# Substitutions in a helical minibinder against a 3-demethylubiquinone-9 3-methyltransferase domain-containing protein

The binder covers a stretch of the target's β-strands and the loops around them, a surface rich in methionines and aromatic rings. The target is a DNA binding 3-demethylubiquinone-9 3-methyltransferase domain-containing protein, possibly just one domain of it, and the 89-residue binder meets it with three helices. All structures and outcomes here come from a structure prediction model, and real binding may differ.

Target sequence: MKLIPFLGFNGDTHEAMAFYARALGGKVVSEMKYADMPAGPDMEGDACGGYSPRPEHVAHCQVEAGGAILMAADGPPAQGPCATTINVDVDSVEEAERVFAALAEGGQVQMPLAETFWARRWGMLVDRYGKPWMVNCMKPMDGGH

Starting binder: QSAEERRLEALARMVQVLRGMFASSYQFLKEYSKRMTLKDFEEAKETIRRMVEEVKKRFSPALTKEDLKIADAKLKLILRMIDYFRLKR

This is the structural model for those sequences.
């Protein structure tokens, strides 16, 4: 089991994550800016409907330090600067179901725990204290079915 | 709780879900996209389309039509991220 903080920013992700990497003695191990993604055939002249992310903003960033992981992204301007989610990365379906049910008790399920293309189980909830969680049991890397 | 307060909370929760979908998909594709077929990428896109429709349905009672356009924008971004990894594999 790994607990992975996911930090939300409004344009500061690149600078903040570089600072955290230095402060923690770690490294930025991946970064994707919105400009790094190819334009789709239906994206020309219509930049994502009612929301158009700035090209220099970060769609996803990961820092690794001493075996610990930190994630961050720049989001739509309407989200708050304190929107931190804790990702629980688990190794089994049974653990995913147990942890999700325990955290959801007295809270609210945002996305029910289910299979996705990336995960045997993935879901999101807000606990009874108003804190957001993501539970992820990723599909096996050795060509699992 | 006022309608506006409920709306703002629901909006924040919808954004958190959509960001989680992007992040989890990214982590998987970064590791496994080289093993994926063209059919696998199309199935991934279809999965994302269904999930975003579920997100919109779950959050729509508290949100405006303008708010829900954020989900449509995030859908397009996730599909572009999937194409990024397909083109790089």
């Amino acid at each position: 089991m790994k607990l992975i903080p996911f930090l939300g920013f409004n344009g500061d992700t690149h600078e903040a994550m570089a600072f955290y990497a230095r402060a923690l003695g770690g490294k930025v191990v991946s970064e994707m800016k919105y400009a790094d993604m190819p334009a789709g055939p239906d994206m020309e002249g219509d930049a994502c409907g009612g929301y158009s992310p700035r090209p220099e903003h970060v769609a996803h960033c990961q820092v690794e330090a001493g075996g610990a992981i930190l994630m961050a992204a720049d989001g739509p301007p309407a989200q708050g600067p304190c929107a931190t989610t804790i990702n629980v990365d688990v190794d089994s379906v049974e653990e995913a179901e147990r942890v999700f049910a325990a955290l959801a008790e007295g809270g609210q399920v945002q996305m029910p725990l289910a299979e996705t293309f990336w995960a045997r189980r993935w879901g999101m909830l807000v606990d009874r204290y108003g804190k957001p969680w993501m539970v992820n049991c990723m599909k096996p890397m050795d060509g699992g079915h | 709780q006022s309608a506006e307060e409920r709306r703002l909370e629901a909006l924040a929760r919808m954004v958190q879900v959509l960001r989680g979908m992007f992040a989890s998909s990214y982590q998987f594709l970064k590791e496994y996209s080289k093993r994926m077929t063209l059919k696998d990428f199309e199935e991934a896109k279809e999965t994302i389309r269904r999930m975003v429709e579920e997100v919109k349905k779950r959050f729509s009672p508290a949100l405006t039509k303008e708010d829900l356009k954020i989900a449509d924008a995030k859908l397009k971004l996730i599909l572009r991220m999937i194409d990024y990894f397909r083109l790089k594999r």

Every substitution is made in the binder and compared with the working design, the best so far, which is initially the starting sequence.

## p.Phe28Tyr

Phe28, in helix 1, packs against target Phe117, Trp118 and Met138. Tyrosine here leaves predicted binding about the same and is not kept. Its ring meets the same partners, so the hydroxyl appears to be tolerated without adding anything.

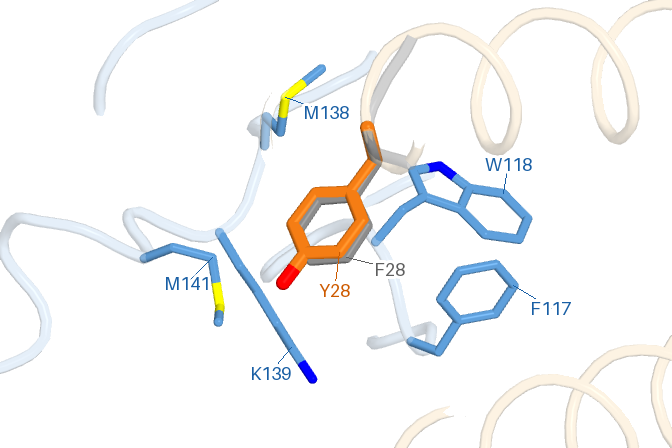
The p.Phe28Tyr site beside target Phe117, Trp118 and Met138, with the old side chain gray, the new one orange and target residues blue. Here and below, any dashes link polar atoms that lie close in one sampled model; the discussion ignores those that don't recur across predictions.

## p.Thr47Asn

In helix 2, Thr47 rests on target Phe117. With asparagine, the binder is about as likely to bind, by the model, and threonine stays. Asn47 also reaches target Thr116 and hydrogen-bonds to the Phe117 backbone, a bond that may only replace one made with water.

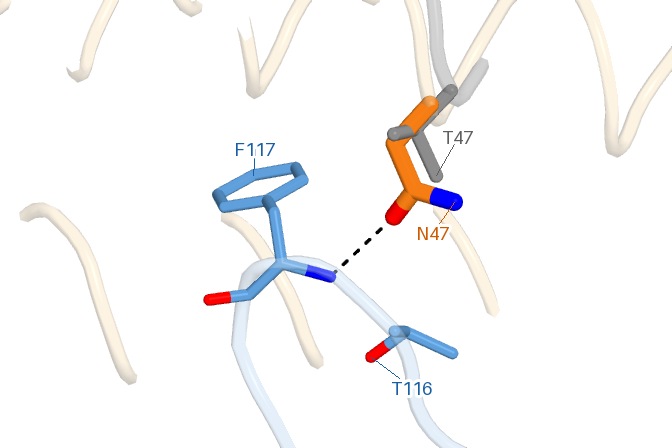
The p.Thr47Asn site with target Thr116 and Phe117.

## p.Lys69Ser

Lys69 of helix 3 lies against target Gly50. Shortening it to serine makes no clear difference to predicted binding, so lysine remains. Ser69 trades that contact for a hydrogen bond to the backbone of target Gly49, apparently an even exchange.

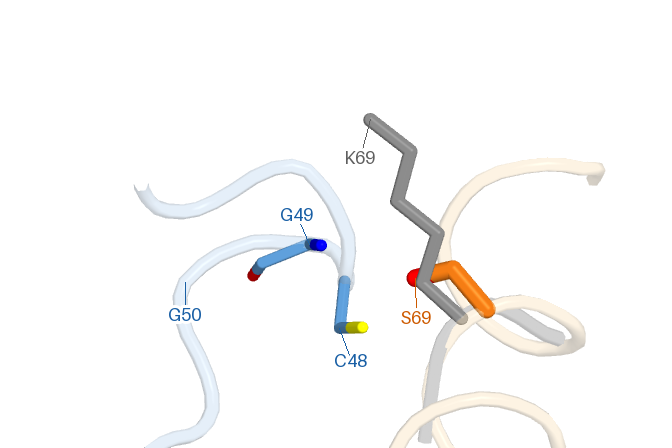
The p.Lys69Ser site with target Cys48, Gly49 and Gly50.

## p.Tyr32Leu

Tyr32, late in helix 1, touches target Met141. The leucine variant is a comparable predicted binder and is set aside. Leu32 still meets Met141, suggesting that this contact needs no aromatic ring.

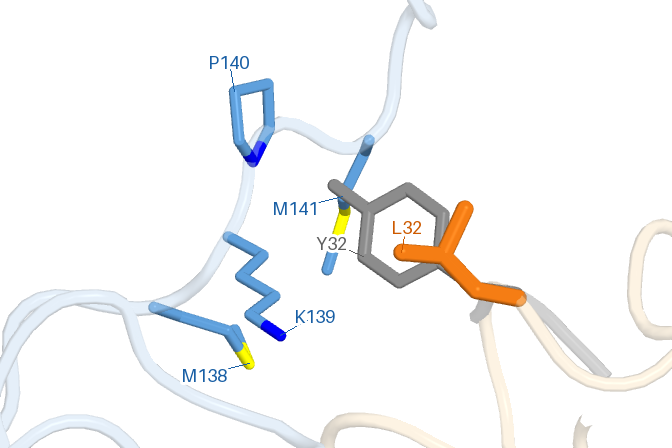
The p.Tyr32Leu site with target Met138 through Met141.

## p.Ala62Asn

Ala62, in helix 2, has no lasting contact with the target. Predicted binding holds level with asparagine, and the working design is unchanged. Asn62 makes no steady contact either, which probably explains the result.

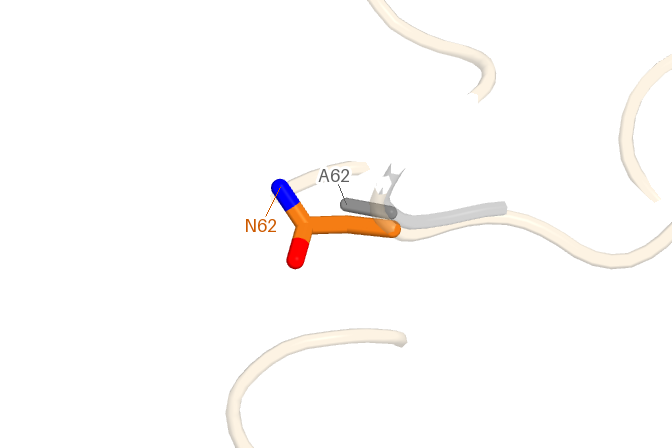
The p.Ala62Asn site, with no target residue near enough to draw.

## p.Tyr32Phe

This substitution removes the hydroxyl from Tyr32, the neighbor of target Met141. It is predicted neither to improve nor to impair binding, and tyrosine is retained. Phe32 touches target Met138 as well as Met141. Taken with the leucine variant, this suggests a position open to several large side chains.

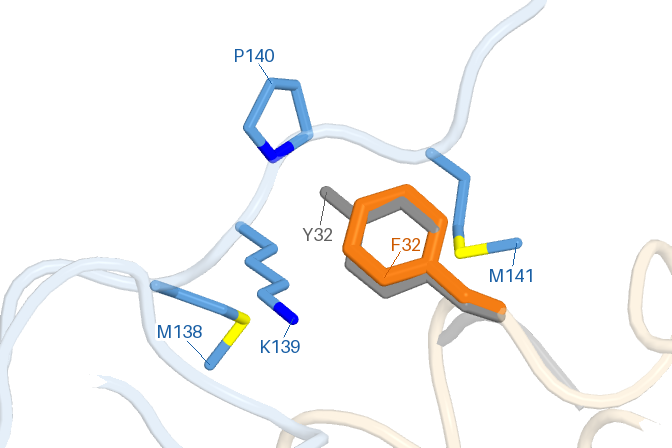
The p.Tyr32Phe site with target Met138 through Met141.

## p.Arg19Met

Arg19, in helix 1, packs against Phe6 on a target strand. The methionine variant is predicted to bind more tightly and becomes the working design.

Met19 keeps Phe6 and adds target Ala73, Gly75 and Gln79. A flexible, uncharged chain plausibly suits this largely nonpolar patch better than arginine, whose charge is costly to bury. Elsewhere, binder Ala12 gains target Gln79 and binder Lys74 gains target Tyr51, while binder Gln16, Ile70 and Met81 each lose some packing.

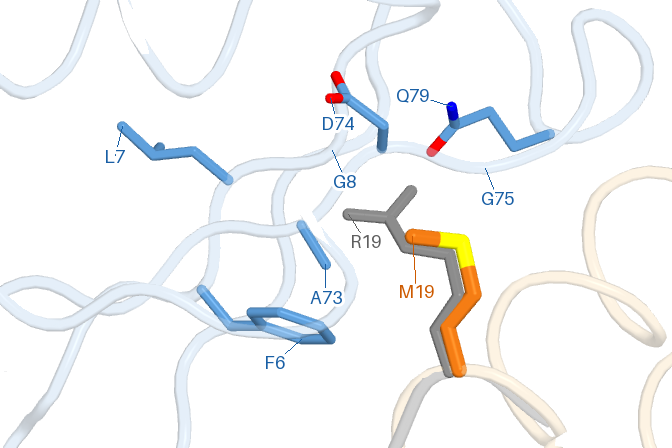
The p.Arg19Met site with target Phe6, Ala73, Gly75 and Gln79.

## p.Phe22Ile

Phe22 of helix 1 sits against target Met37 and Ala59. Isoleucine makes a poorer predicted binder and is dropped. Ile22 misses Met37 and only grazes Ala59, so the shorter, branched chain probably cannot fill the ring's space. Despite some new contacts elsewhere, binder Leu11, Ala12 and Met19 also lose their hold on target Ala78 or Gln79.

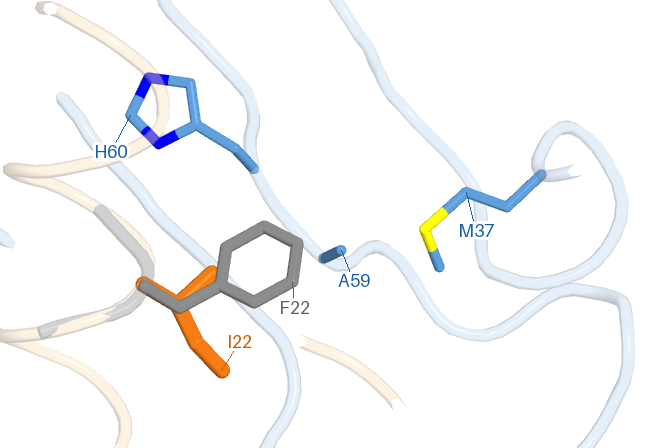
The p.Phe22Ile site with target Met37, Ala59 and His60.

## p.Ile70Phe

Ile70, in helix 3, only brushes target Tyr51, Pro76 and Ala78. Phenylalanine leaves the modelled likelihood of binding much as it was and is not adopted. The ring packs against all of them, but binder Lys74 loses Tyr51, so one contact may come at the expense of another.

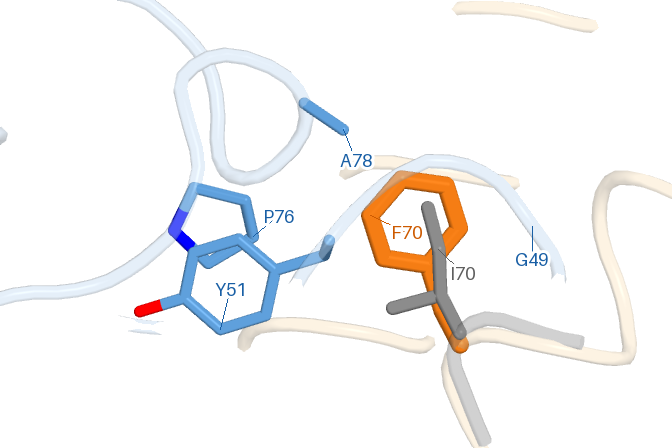
The p.Ile70Phe site with target Tyr51, Pro76 and Ala78.

## p.Lys30Leu

Binder Lys30, in helix 1, lies against target Ser30. The leucine variant is predicted to bind about as tightly, and lysine stays. Leu30 hardly reaches the serine, which suggests that this contact contributes little.

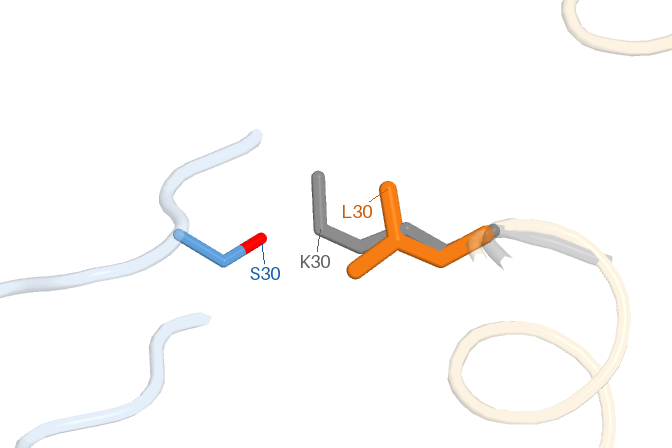
The p.Lys30Leu site with target Ser30.

## p.Ser25Ile

Ser25, in helix 1, is tucked against target Phe117 and Trp118. Putting isoleucine there is predicted to impair binding, so serine is kept. Ile25 touches the same rings, but binder Met21 loses Trp118, binder Leu29 loses Phe117 and binder Glu54 loses target Met111. The extra bulk probably holds these neighbors away from the target, even though the chemistry looks well matched.

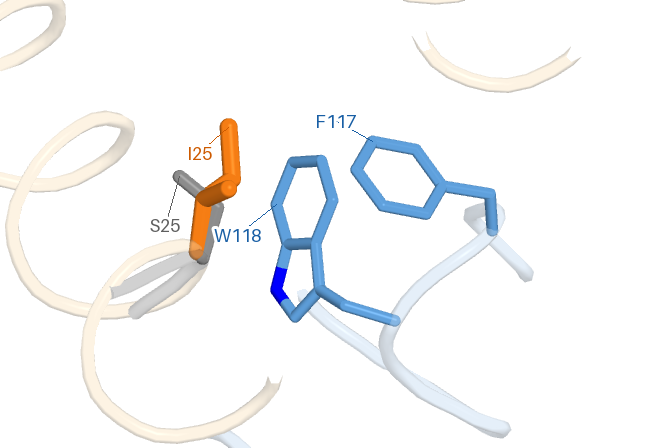
The p.Ser25Ile site with target Phe117 and Trp118.

## p.Lys74Leu

In the working design, Lys74 of helix 3 packs against target Tyr51. Leucine yields a better predicted binder and is carried forward alongside Met19.

Leu74 meets both Tyr51 and target Pro76, and binder Ile70 regains Pro76. These rings likely favor a nonpolar neighbor over a charged amine. The gain comes even though binder Met19 loses target Ala73 and Gln79, and binder Phe85 loses target Met32.

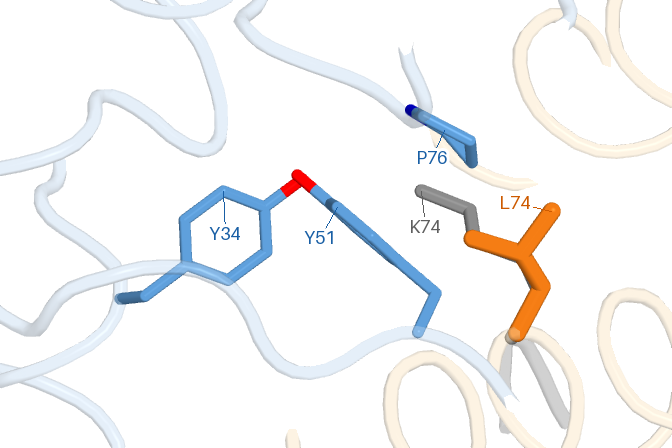
The p.Lys74Leu site with target Tyr34, Tyr51 and Pro76.

## p.Leu74Val

Valine shortens the new Leu74, which lies against target Tyr51 and Pro76. Predicted binding is little changed, and leucine remains. Val74 loses Tyr51 and scarcely touches Pro76, while binder Met19 picks up the proline. The earlier gain may therefore owe more to replacing lysine with a nonpolar residue than to leucine's exact fit.

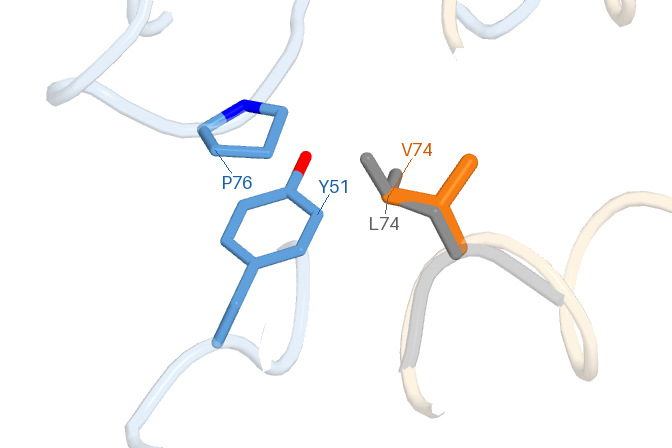
The p.Leu74Val site with target Tyr51 and Pro76.

## p.Val15Tyr

Val15, in helix 1, nestles against target Pro76 and Gln79. By the model, the tyrosine variant is less likely to bind, and it is discarded. Tyr15 contacts target Gly75 and Pro76 but not Gln79. Binder Leu11, Ala12 and Met19 lose target Ala78, Gln79 and Gly75, respectively. Although contacts form elsewhere, the large ring seems to crowd this part of the helix.

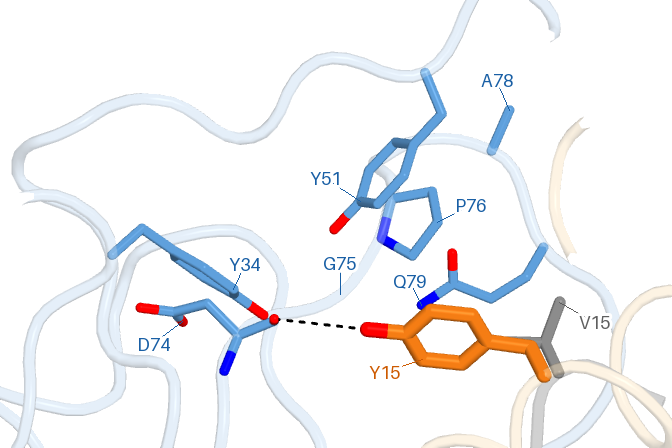
The p.Val15Tyr site with target Gly75, Pro76, Ala78 and Gln79.

## p.Arg35Phe

Arg35, in helix 1, hydrogen-bonds to the backbone of target Met141. With phenylalanine the design is an equally good predicted binder, near enough, and arginine stays. Phe35 finds no steady partner, so the bond to this loop near the target's C-terminus appears dispensable.

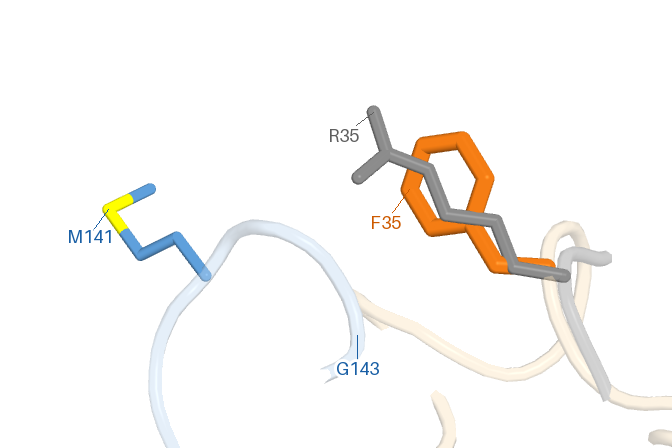
The p.Arg35Phe site with target Met141 and Gly143.

## p.Phe28Tyr with Met19 and Leu74 present

Phe28 still packs against target Phe117, Trp118 and Met138. Tyrosine again has no clear effect on predicted binding and is not kept. It preserves those contacts, suggesting that either ring serves in both backgrounds.

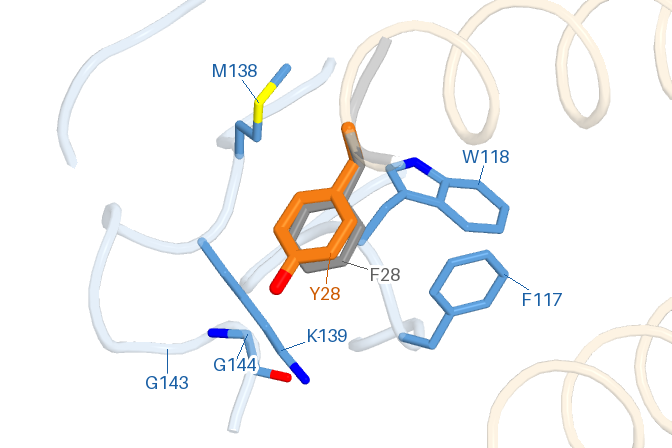
The p.Phe28Tyr site with target Phe117, Trp118, Met138 and Lys139.

## p.Ala73Gly

Binder Ala73, in helix 3, touches target Tyr51. Removing its methyl group leaves the design about as likely to bind, by the model, and alanine is retained. Gly73 has only a faint contact with Tyr51, so the methyl seems to matter little.

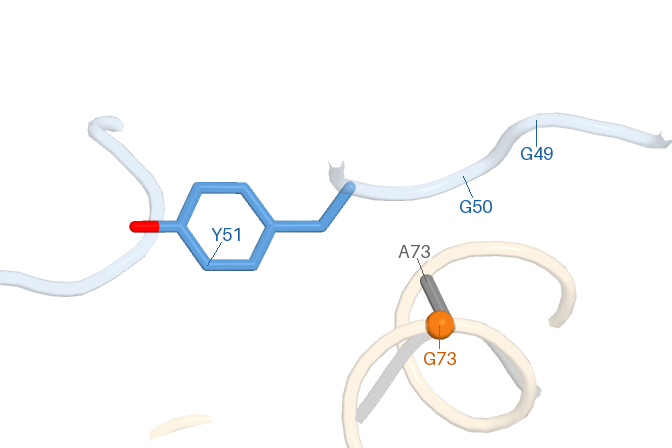
The p.Ala73Gly site with target Gly49, Gly50 and Tyr51.

## Final design: p.Arg19Met/p.Lys74Leu

The best design overall carries these two substitutions. It is a far better predicted binder than the starting sequence, and the model is confident in its interface.

Final binder: QSAEERRLEALARMVQVLMGMFASSYQFLKEYSKRMTLKDFEEAKETIRRMVEEVKKRFSPALTKEDLKIADALLKLILRMIDYFRLKR

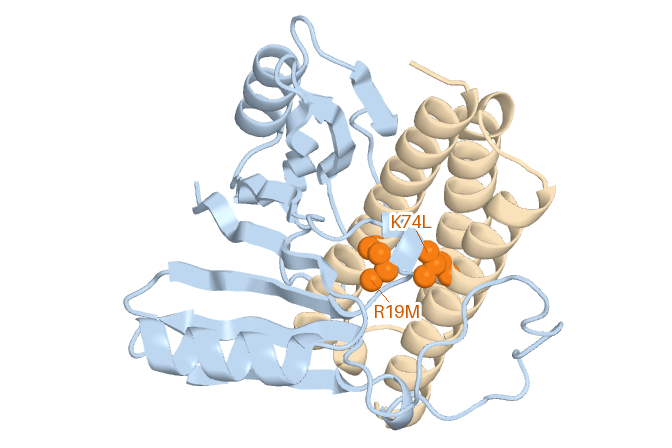
The whole final complex, with the target pale blue, the binder pale orange and the side chains changed by p.Arg19Met/p.Lys74Leu as orange spheres.

## What this target wants from a binder

The predictions favor uncharged, nonpolar side chains at binder positions 19 and 74: methionine against target Phe6 and Gly75, and leucine or valine near target Pro76. They also favor keeping compact Val15 beside that proline, the ring of Phe22 by target Ala59, and small Ser25 against target Phe117 and Trp118.

Those two target rings gather much of the modelled packing, including binder position 28, where phenylalanine and tyrosine both work. Binder Met21, Leu29, Ile48 and Met51 also contact one or both, though their importance is untested.

The changes to avoid, according to the model, are added bulk at binder positions 15 and 25, isoleucine in place of the ring at 22, and a return to the charged residues at 19 and 74. Binder positions 30, 32, 35, 47, 62, 69, 70 and 73 tolerate the substitutions tried, but new hydrogen bonds or extra packing there bring no clear predicted gain.